# Swapping side chains on a nanobody against a bacterial archease

The starting design is a nanobody that sits against a strand and a neighbouring helix of a bacterial archease domain-containing protein. Every structure and binding outcome here comes from computational prediction rather than measurement.

Target sequence: MRYRFLEDIAIADVAFEAEGKTLTELFLNAALALTNTMAKDLNSVEQKVVKNIQLEADNAETLLYGFLQELVFYKDAELLLFSRYDIDIREEKGKWRIQANIHGEELNQEKHQLVADVKAVSLHNFKVLKTAEGWRAEVILDV

Starting nanobody: DVQLQASGGGSVQAGGSLRLSCVASQNILNFEYMGWYRQVPGSQRERVALINPLYTAYAGSVEGRFTISRDNAKNSIYLQMNNLKPEDSAVYYCRAIGDRDYWGQGTQVTVSS

Folding the sequences together gives this model.
């Protein structure tokens, strides 16, 4: 997994940096980081239900922001955590689209060892950068 | 208090189109986001589409057939529904989230074979 938590960025918030050789890999690693913020035992999240996510945005940065916000939406609305992400990202005529099938299950305090509740993805200092090795994102989560 | 008025429902044959409108009683820029939900009798409301200034999102069941849009000058959002199927038949509700969660009155969409 290509992400790490940043310990000195924010008081009362969680920050992480994620990487990917492709944009799809970056989105996957960022989604895993978000889930691992809430669930200490990421491997305990079984793939019992599937949700389909489709988003459209003007750039890759806003697309990642929206995708992570959809994960928070399903956690709040349906009490779901996810552990598998089948992601398709494309750019056509200046529009960026993601279609993803996300697999998970109802959250459970003991099973998943829940340690935090992500209330929102912050726009503050949210970044997606193309690098020589691929892609990098810097994300702050409101907990 | 905020009022949301949904309209544009009706009956169409499968393959047809409808456009739903939702007019808010205040400036829609004050909302975090707005969206369309639908409900068939005996089921929970399903989110169909959402819009905010940054992105739009759609339910997998409506992939490529529906388009949400907004007109800030008219304090309105719209749902263009193309290639309608009988399973799209439902009551459609407009929703807005700001300081509170606001729901419009439903508008019935009926798609016949």
């Amino acid at each position: 997994m290509r992400y790490r938590f940043l310990e000195d960025i924010a008081i009362a918030d969680v920050a992480f940096e994620a990487e990917g050789k492709t944009l799809t890999e970056l989105f996957l690693n960022a989604a895993l980081a978000l889930t691992n913020t809430m669930a200490k035992d990421l491997n305990s999240v079984e793939q019992k239900v599937v949700k389909n996510i489709q988003l459209e945005a003007d750039n890759a940065e806003t697309l990642l922001y929206g995708f992570l916000q959809e994960l928070v939406f399903y956690k709040d609305a349906e009490l779901l955590l996810f552990s598998r992400y089948d992601i398709d990202i494309r750019e056509e005529k200046g529009k960026w689209r993601i279609q993803a099938n996300i697999h998970g299950e109802e959250l459970n305090q003991e099973k998943h060892q829940l340690v935090a509740d992500v209330k929102a993805v912050s726009l503050h200092n949210f970044k997606v950068l193309k690098t020589a090795e691929g892609w990098r994102a810097e994300v702050i989560l409101d907990v | 208090d905020v009022q949301l008025q949904a309209s544009g429902g009706g009956s169409v044959q499968a393959g047809g189109s409808l456009r739903l409108s939702c007019v808010a009683s205040q400036n829609i820029l004050n909302f975090e986001y707005m969206g369309w939900y639908r409900q068939v009798p005996g089921s929970q409301r399903e989110r169909v589409a959402l819009i905010n200034p940054l992105y739009t999102a759609y339910a997998g069941s409506v992939e490529g057939r529906f388009t949400i849009s907004r007109d800030n000058a008219k304090n309105s959002i719209y749902l263009q529904m193309n290639n309608l199927k009988p399973e799209d038949s439902a009551v459609y509700y407009c929703r807005a989230i700001g300081d509170r969660d606001y729901w419009g009155q439903g508008t019935q969409v009926t798609v016949s074979s």

Residues are numbered sequentially along each chain, without an antibody numbering scheme.

The binder's CDR2 loop makes most of the contacts. Its T56 and Y58 form backbone hydrogen bonds with target strand residues E56 and Q54, and its A57 rests on target L55. Binder L54 packs against target T62, Y65 and L123, while binder Y55 lies against target L55, A57, Y65 and G66.

From the framework, R47 forms a salt bridge with target E70 and leans on target F73. Binder E63 touches target Q54 and hydrogen bonds to target Q99.

Each mutant is built from the baseline, meaning the best design so far, and compared with it. Swaps always refer to binder residues.

## L54I and A57P

The L54I/A57P mutant is predicted to be a much weaker binder than the baseline. It has no reliable pose, so only the old contacts offer clues. Isoleucine branches closer to the backbone than leucine and may fit poorly against target T62, Y65 and L123. Proline could distort the backbone between the two residues that pair with the target strand.

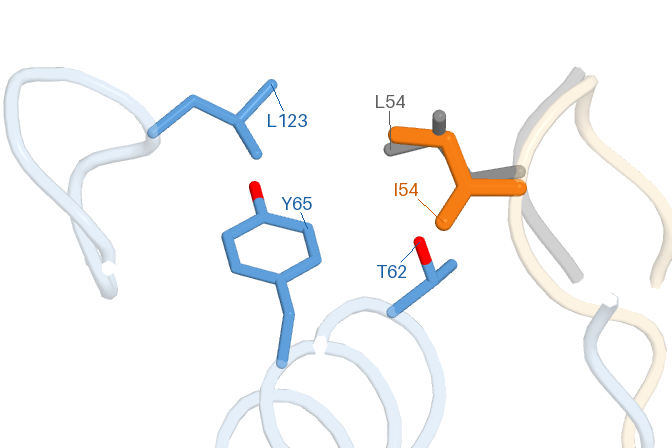
L54I, with the mutant laid onto the earlier pose, shows the old side chain in gray, the new one in orange and target T62, Y65 and L123 in blue. These views use one predicted model apiece and draw its polar contacts as dashes; the text follows the consensus of the predictions, so the two can differ.

## Y55I and T56R

Y55I with T56R seems to diminish predicted affinity sharply, and placement is again uncertain. Isoleucine lacks the broad ring that lay across the target's strand and helix. Arginine might be expected to attract target E56, but the original contact there runs through the backbone, and no benefit is evident.

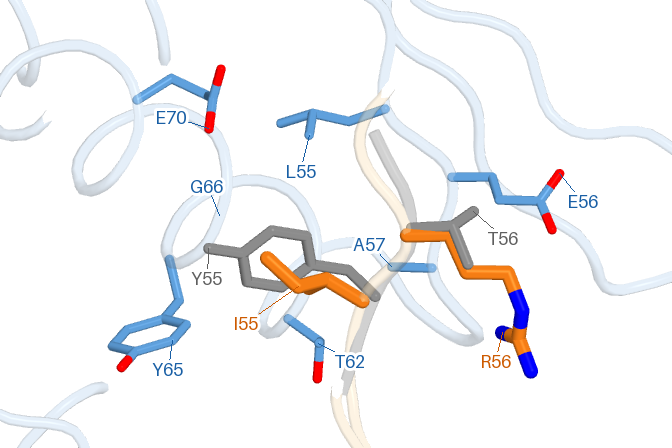
Y55I and T56R are shown with target L55, E56, A57, T62, Y65, G66 and E70.

## Y33R and Y55E

Y33R and Y55E may render the binder far less potent in the model, which finds no dependable pose. Binder Y33, in CDR1, had no steady contact to lose. The likelier culprit is Y55E, which replaces a ring with a charge on the largely nonpolar patch around target L55 and G66.

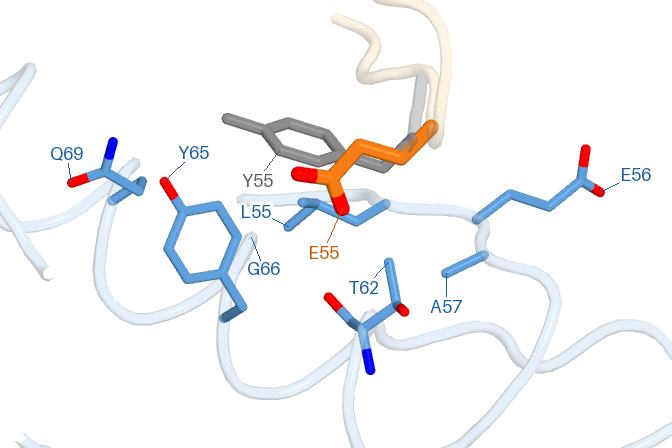
Y55E, with the mutant laid onto the earlier pose, is shown with target L55, E56, A57, T62, Y65, G66 and Q69.

## L50Y and L54V

Carrying L50Y and L54V, the binder is severely impaired in predicted binding and cannot be placed with confidence. Its L50 only grazed target E70, and tyrosine may crowd that spot. Valine is shorter than leucine and may fall short of target L123.

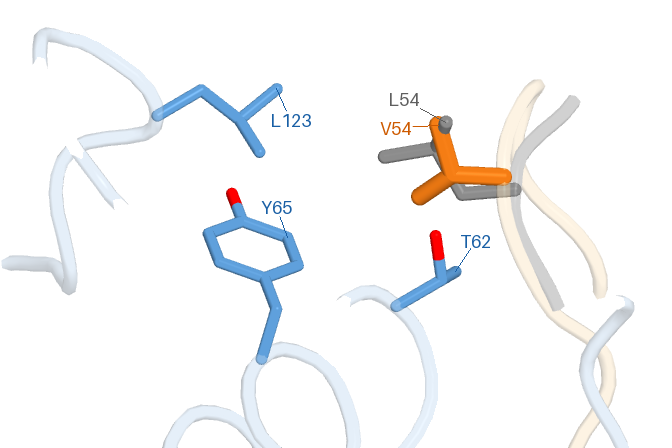
L54V is shown with target T62, Y65 and L123.

## Y33N and L54Y

When Y33N and L54Y are applied, modelled contact with the target should strengthen greatly. Binder position 33 makes no steady contact before or after. The new Y54 meets the same target residues as leucine did, T62, Y65 and L123, and its larger ring plausibly covers them better, though Y33N could contribute indirectly. Both swaps enter the baseline.

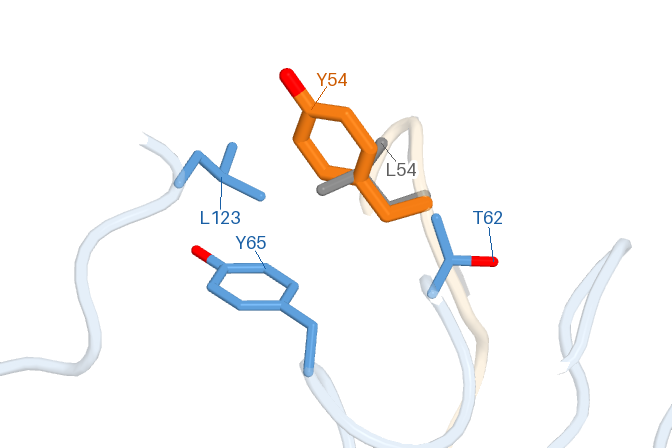
L54Y is shown with target T62, Y65 and L123.

## Y54V and Y55F

Versus this new baseline, the Y54V/Y55F mutant is probably a far weaker binder, with no trustworthy predicted pose. Valine removes the ring that packed on target T62, Y65 and L123. Phenylalanine keeps a ring at binder position 55 but drops its hydroxyl. The lost bulk is the more obvious suspect, although both swaps may matter.

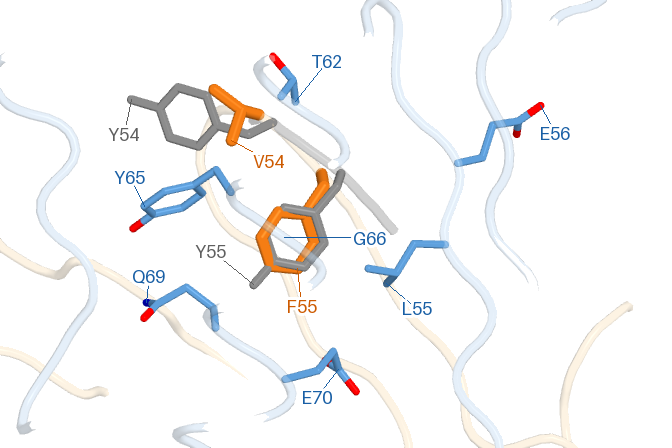
Y55F and Y54V are shown with target L55, E56, T62, Y65, G66, Q69 and E70.

## Y55F and T56E

The Y55F/T56E mutant is computed to bind much more weakly and settles into no clear position. Glutamate would put a negative charge beside target E56, where repulsion could disturb the backbone pairing. Its effect cannot be separated from the loss of the binder's Y55 hydroxyl.

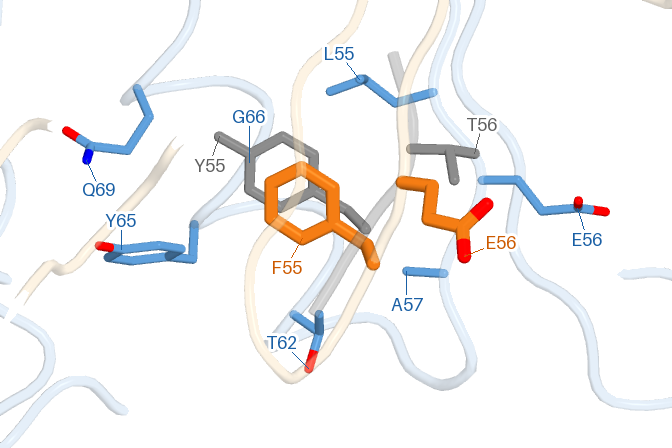
Y55F and T56E are shown with target L55, E56, A57, T62, Y65, G66 and Q69.

## Y54M and A57N

Y54M with A57N appears to cut predicted affinity steeply, leaving the pose unresolved. Flexible methionine may not reproduce a flat ring's packing against target T62, Y65 and L123. Asparagine brings a larger, polar group to where alanine touched the hydrophobic target L55.

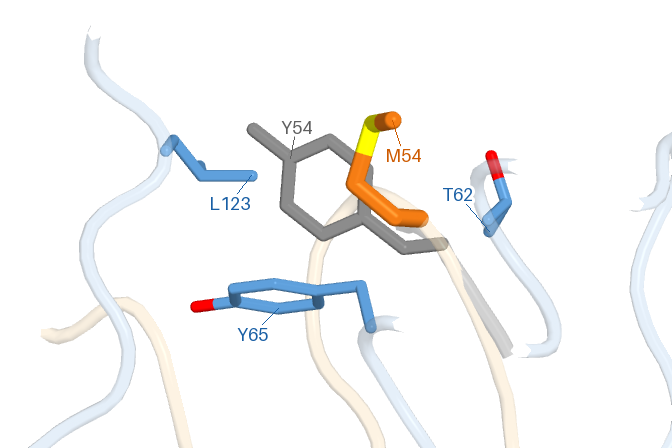
Y54M is shown with target T62, Y65 and L123.

## Y55N and Y58F

Y55N and Y58F may make the binder less potent, according to the model, and it docks differently. Binder N55 leaves the patch at target L55, Y65 and G66 to hydrogen bond with target E70 and Y74 and pack on F73. Binder F58 has no steady contact, so the backbone bond to target Q54 is gone. The new polar contacts apparently do not repay those losses.

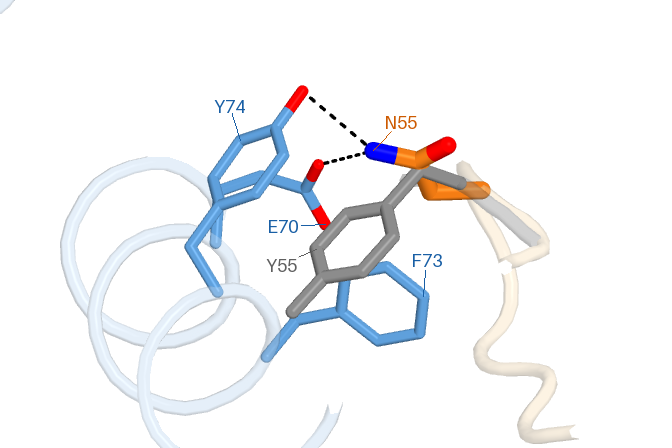
Y55N, with the old binder laid onto the new pose, is shown with target E70, F73 and Y74.

## T56I and Y58M

With T56I and Y58M, the binder is improved in predicted binding. Both backbone bonds, to target E56 and Q54, persist, while binder A57 loosens its contact with target L55. The contacts do not explain the gain. Isoleucine and methionine both suit an extended backbone and may support the strand pairing. The pair joins the baseline.

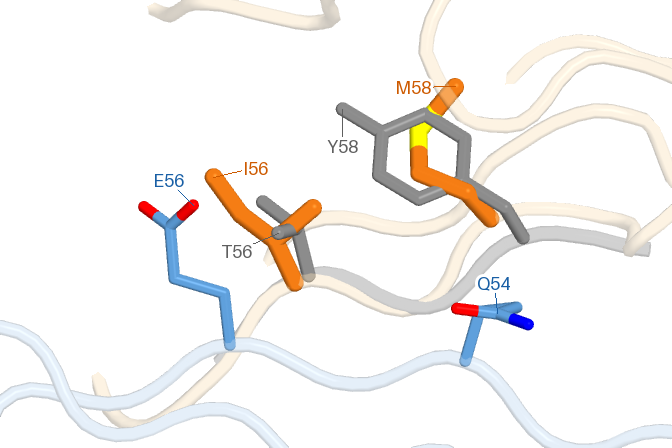
T56I and Y58M are shown with target Q54 and E56.

## I97E and R100G

Once I97E and R100G are introduced, computed binding should strengthen. Neither CDR3 position touches the target steadily, before or after. The swaps make the binder more negative and may alter the loop's flexibility, but any such explanation is a guess. Both are carried forward.

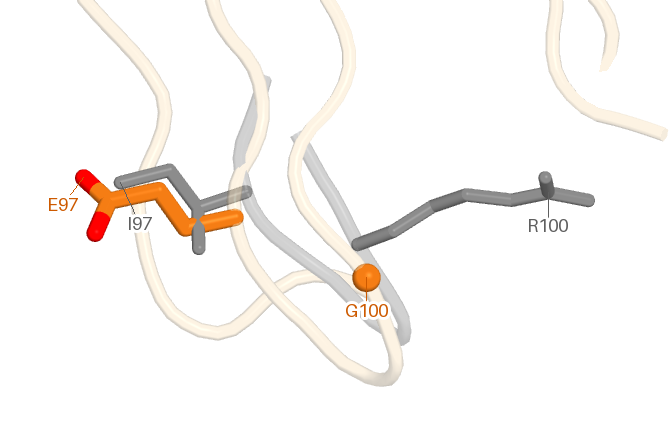
I97E and R100G are shown, with no target residue close enough to be drawn.

## Y54F and Y55F

Against the updated baseline, the Y54F/Y55F mutant is probably the weaker binder in the model. Binder F54 still packs on target T62, Y65 and L123, and binder F55 on target L55, Y65 and G66. The rings appear sufficient to hold these contacts. At least one hydroxyl seems to help, though neither has an identified hydrogen bond to the target.

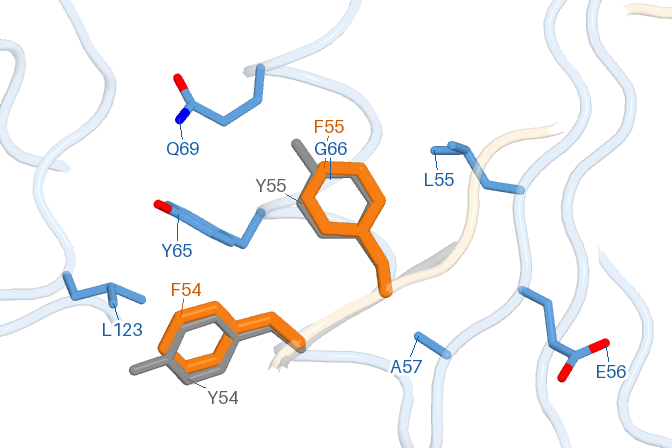
Y55F and Y54F are shown with target L55, E56, A57, Y65, G66, Q69 and L123.

## A57H and M58T

The A57H/M58T mutant is expected to be by far the weaker binder. Binder H57 packs on target L55, which alanine only brushed, and binder T58 retains the backbone bond to target Q54. These contacts do not account for the drop. Histidine may be too bulky for the paired strands, a reminder that an added contact need not be favorable.

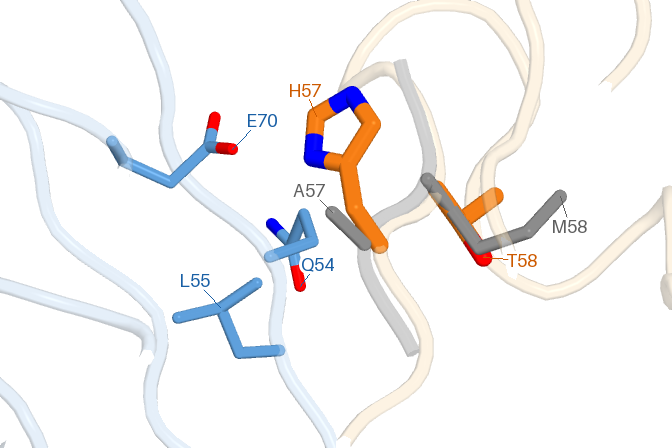
A57H and M58T are shown with target Q54, L55 and E70.

## Y54V and I56D

Y54V with I56D seems to lower modelled affinity greatly. Valine still meets target T62 and Y65 but no longer reaches L123. Aspartate keeps the backbone bond to target E56 while placing a like charge close to it. Binder A57 regains its packing on target L55 and binder E63 its bond to target Q99, apparently without making up the difference.

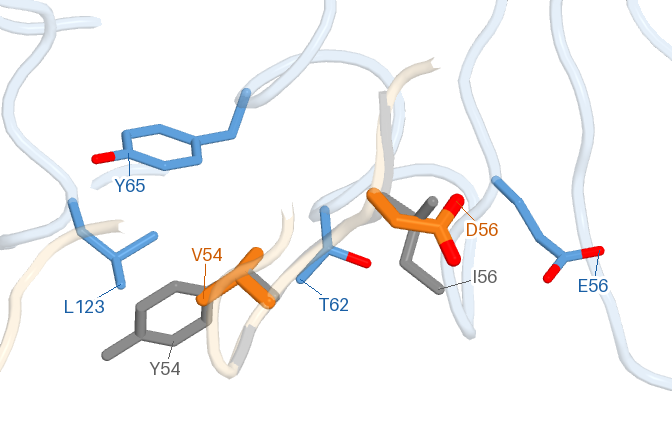
Y54V and I56D are shown with target E56, T62, Y65 and L123.

## Y55F and I56M

Y55F and I56M may leave the binder less potent in prediction. Binder F55 keeps the tyrosine's packing partners. Binder M56 holds the backbone bond to target E56 and also packs against it, and binder E63 bonds to target Q99. The contacts give no reason for the decline, but the missing hydroxyl or the loss of isoleucine's branched shape could contribute.

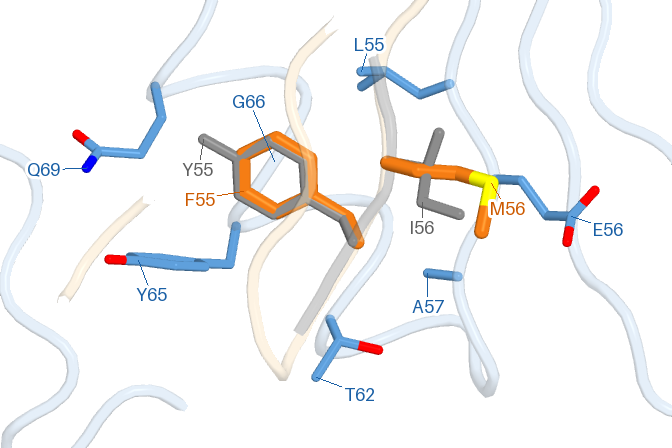
Y55F and I56M are shown with target L55, E56, A57, T62, Y65, G66 and Q69.

## What this target wants from a binder

The best design carries Y33N, L54Y, T56I, Y58M, I97E and R100G. It is predicted to bind far better than the start, with a confidently modelled interface.

Final nanobody: DVQLQASGGGSVQAGGSLRLSCVASQNILNFENMGWYRQVPGSQRERVALINPYYIAMAGSVEGRFTISRDNAKNSIYLQMNNLKPEDSAVYYCRAEGDGDYWGQGTQVTVSS

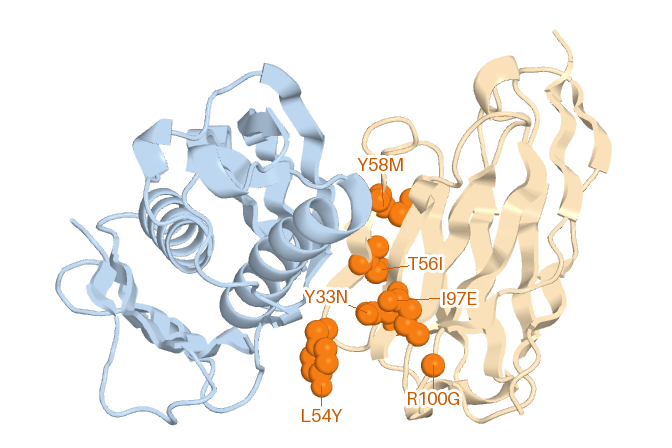
The final complex shows the target in pale blue, the binder in pale orange and the side chains that differ from the start as orange spheres.

The predictions favor two adjacent tyrosines in CDR2: binder Y54 against target T62, Y65 and L123, and binder Y55 against target L55, Y65 and G66. Every mutant that replaces either tyrosine fares worse, even with phenylalanine, although the swaps always come in pairs and blame remains an inference.

Next to these rings, the predictions favor backbone pairing with target E56 and Q54, supplied by nonpolar binder I56 and M58 with a small A57 between them. Framework R47, on target E70 and F73, and framework E63, on target Q54, complete the interface but are never varied. Binder N33, E97 and G100 accompany gains without steady contacts.

On this evidence, avoid small or β-branched side chains at binder position 54, anything but tyrosine at 55, charge at 56, especially an acid beside target E56, and proline or added bulk at 57.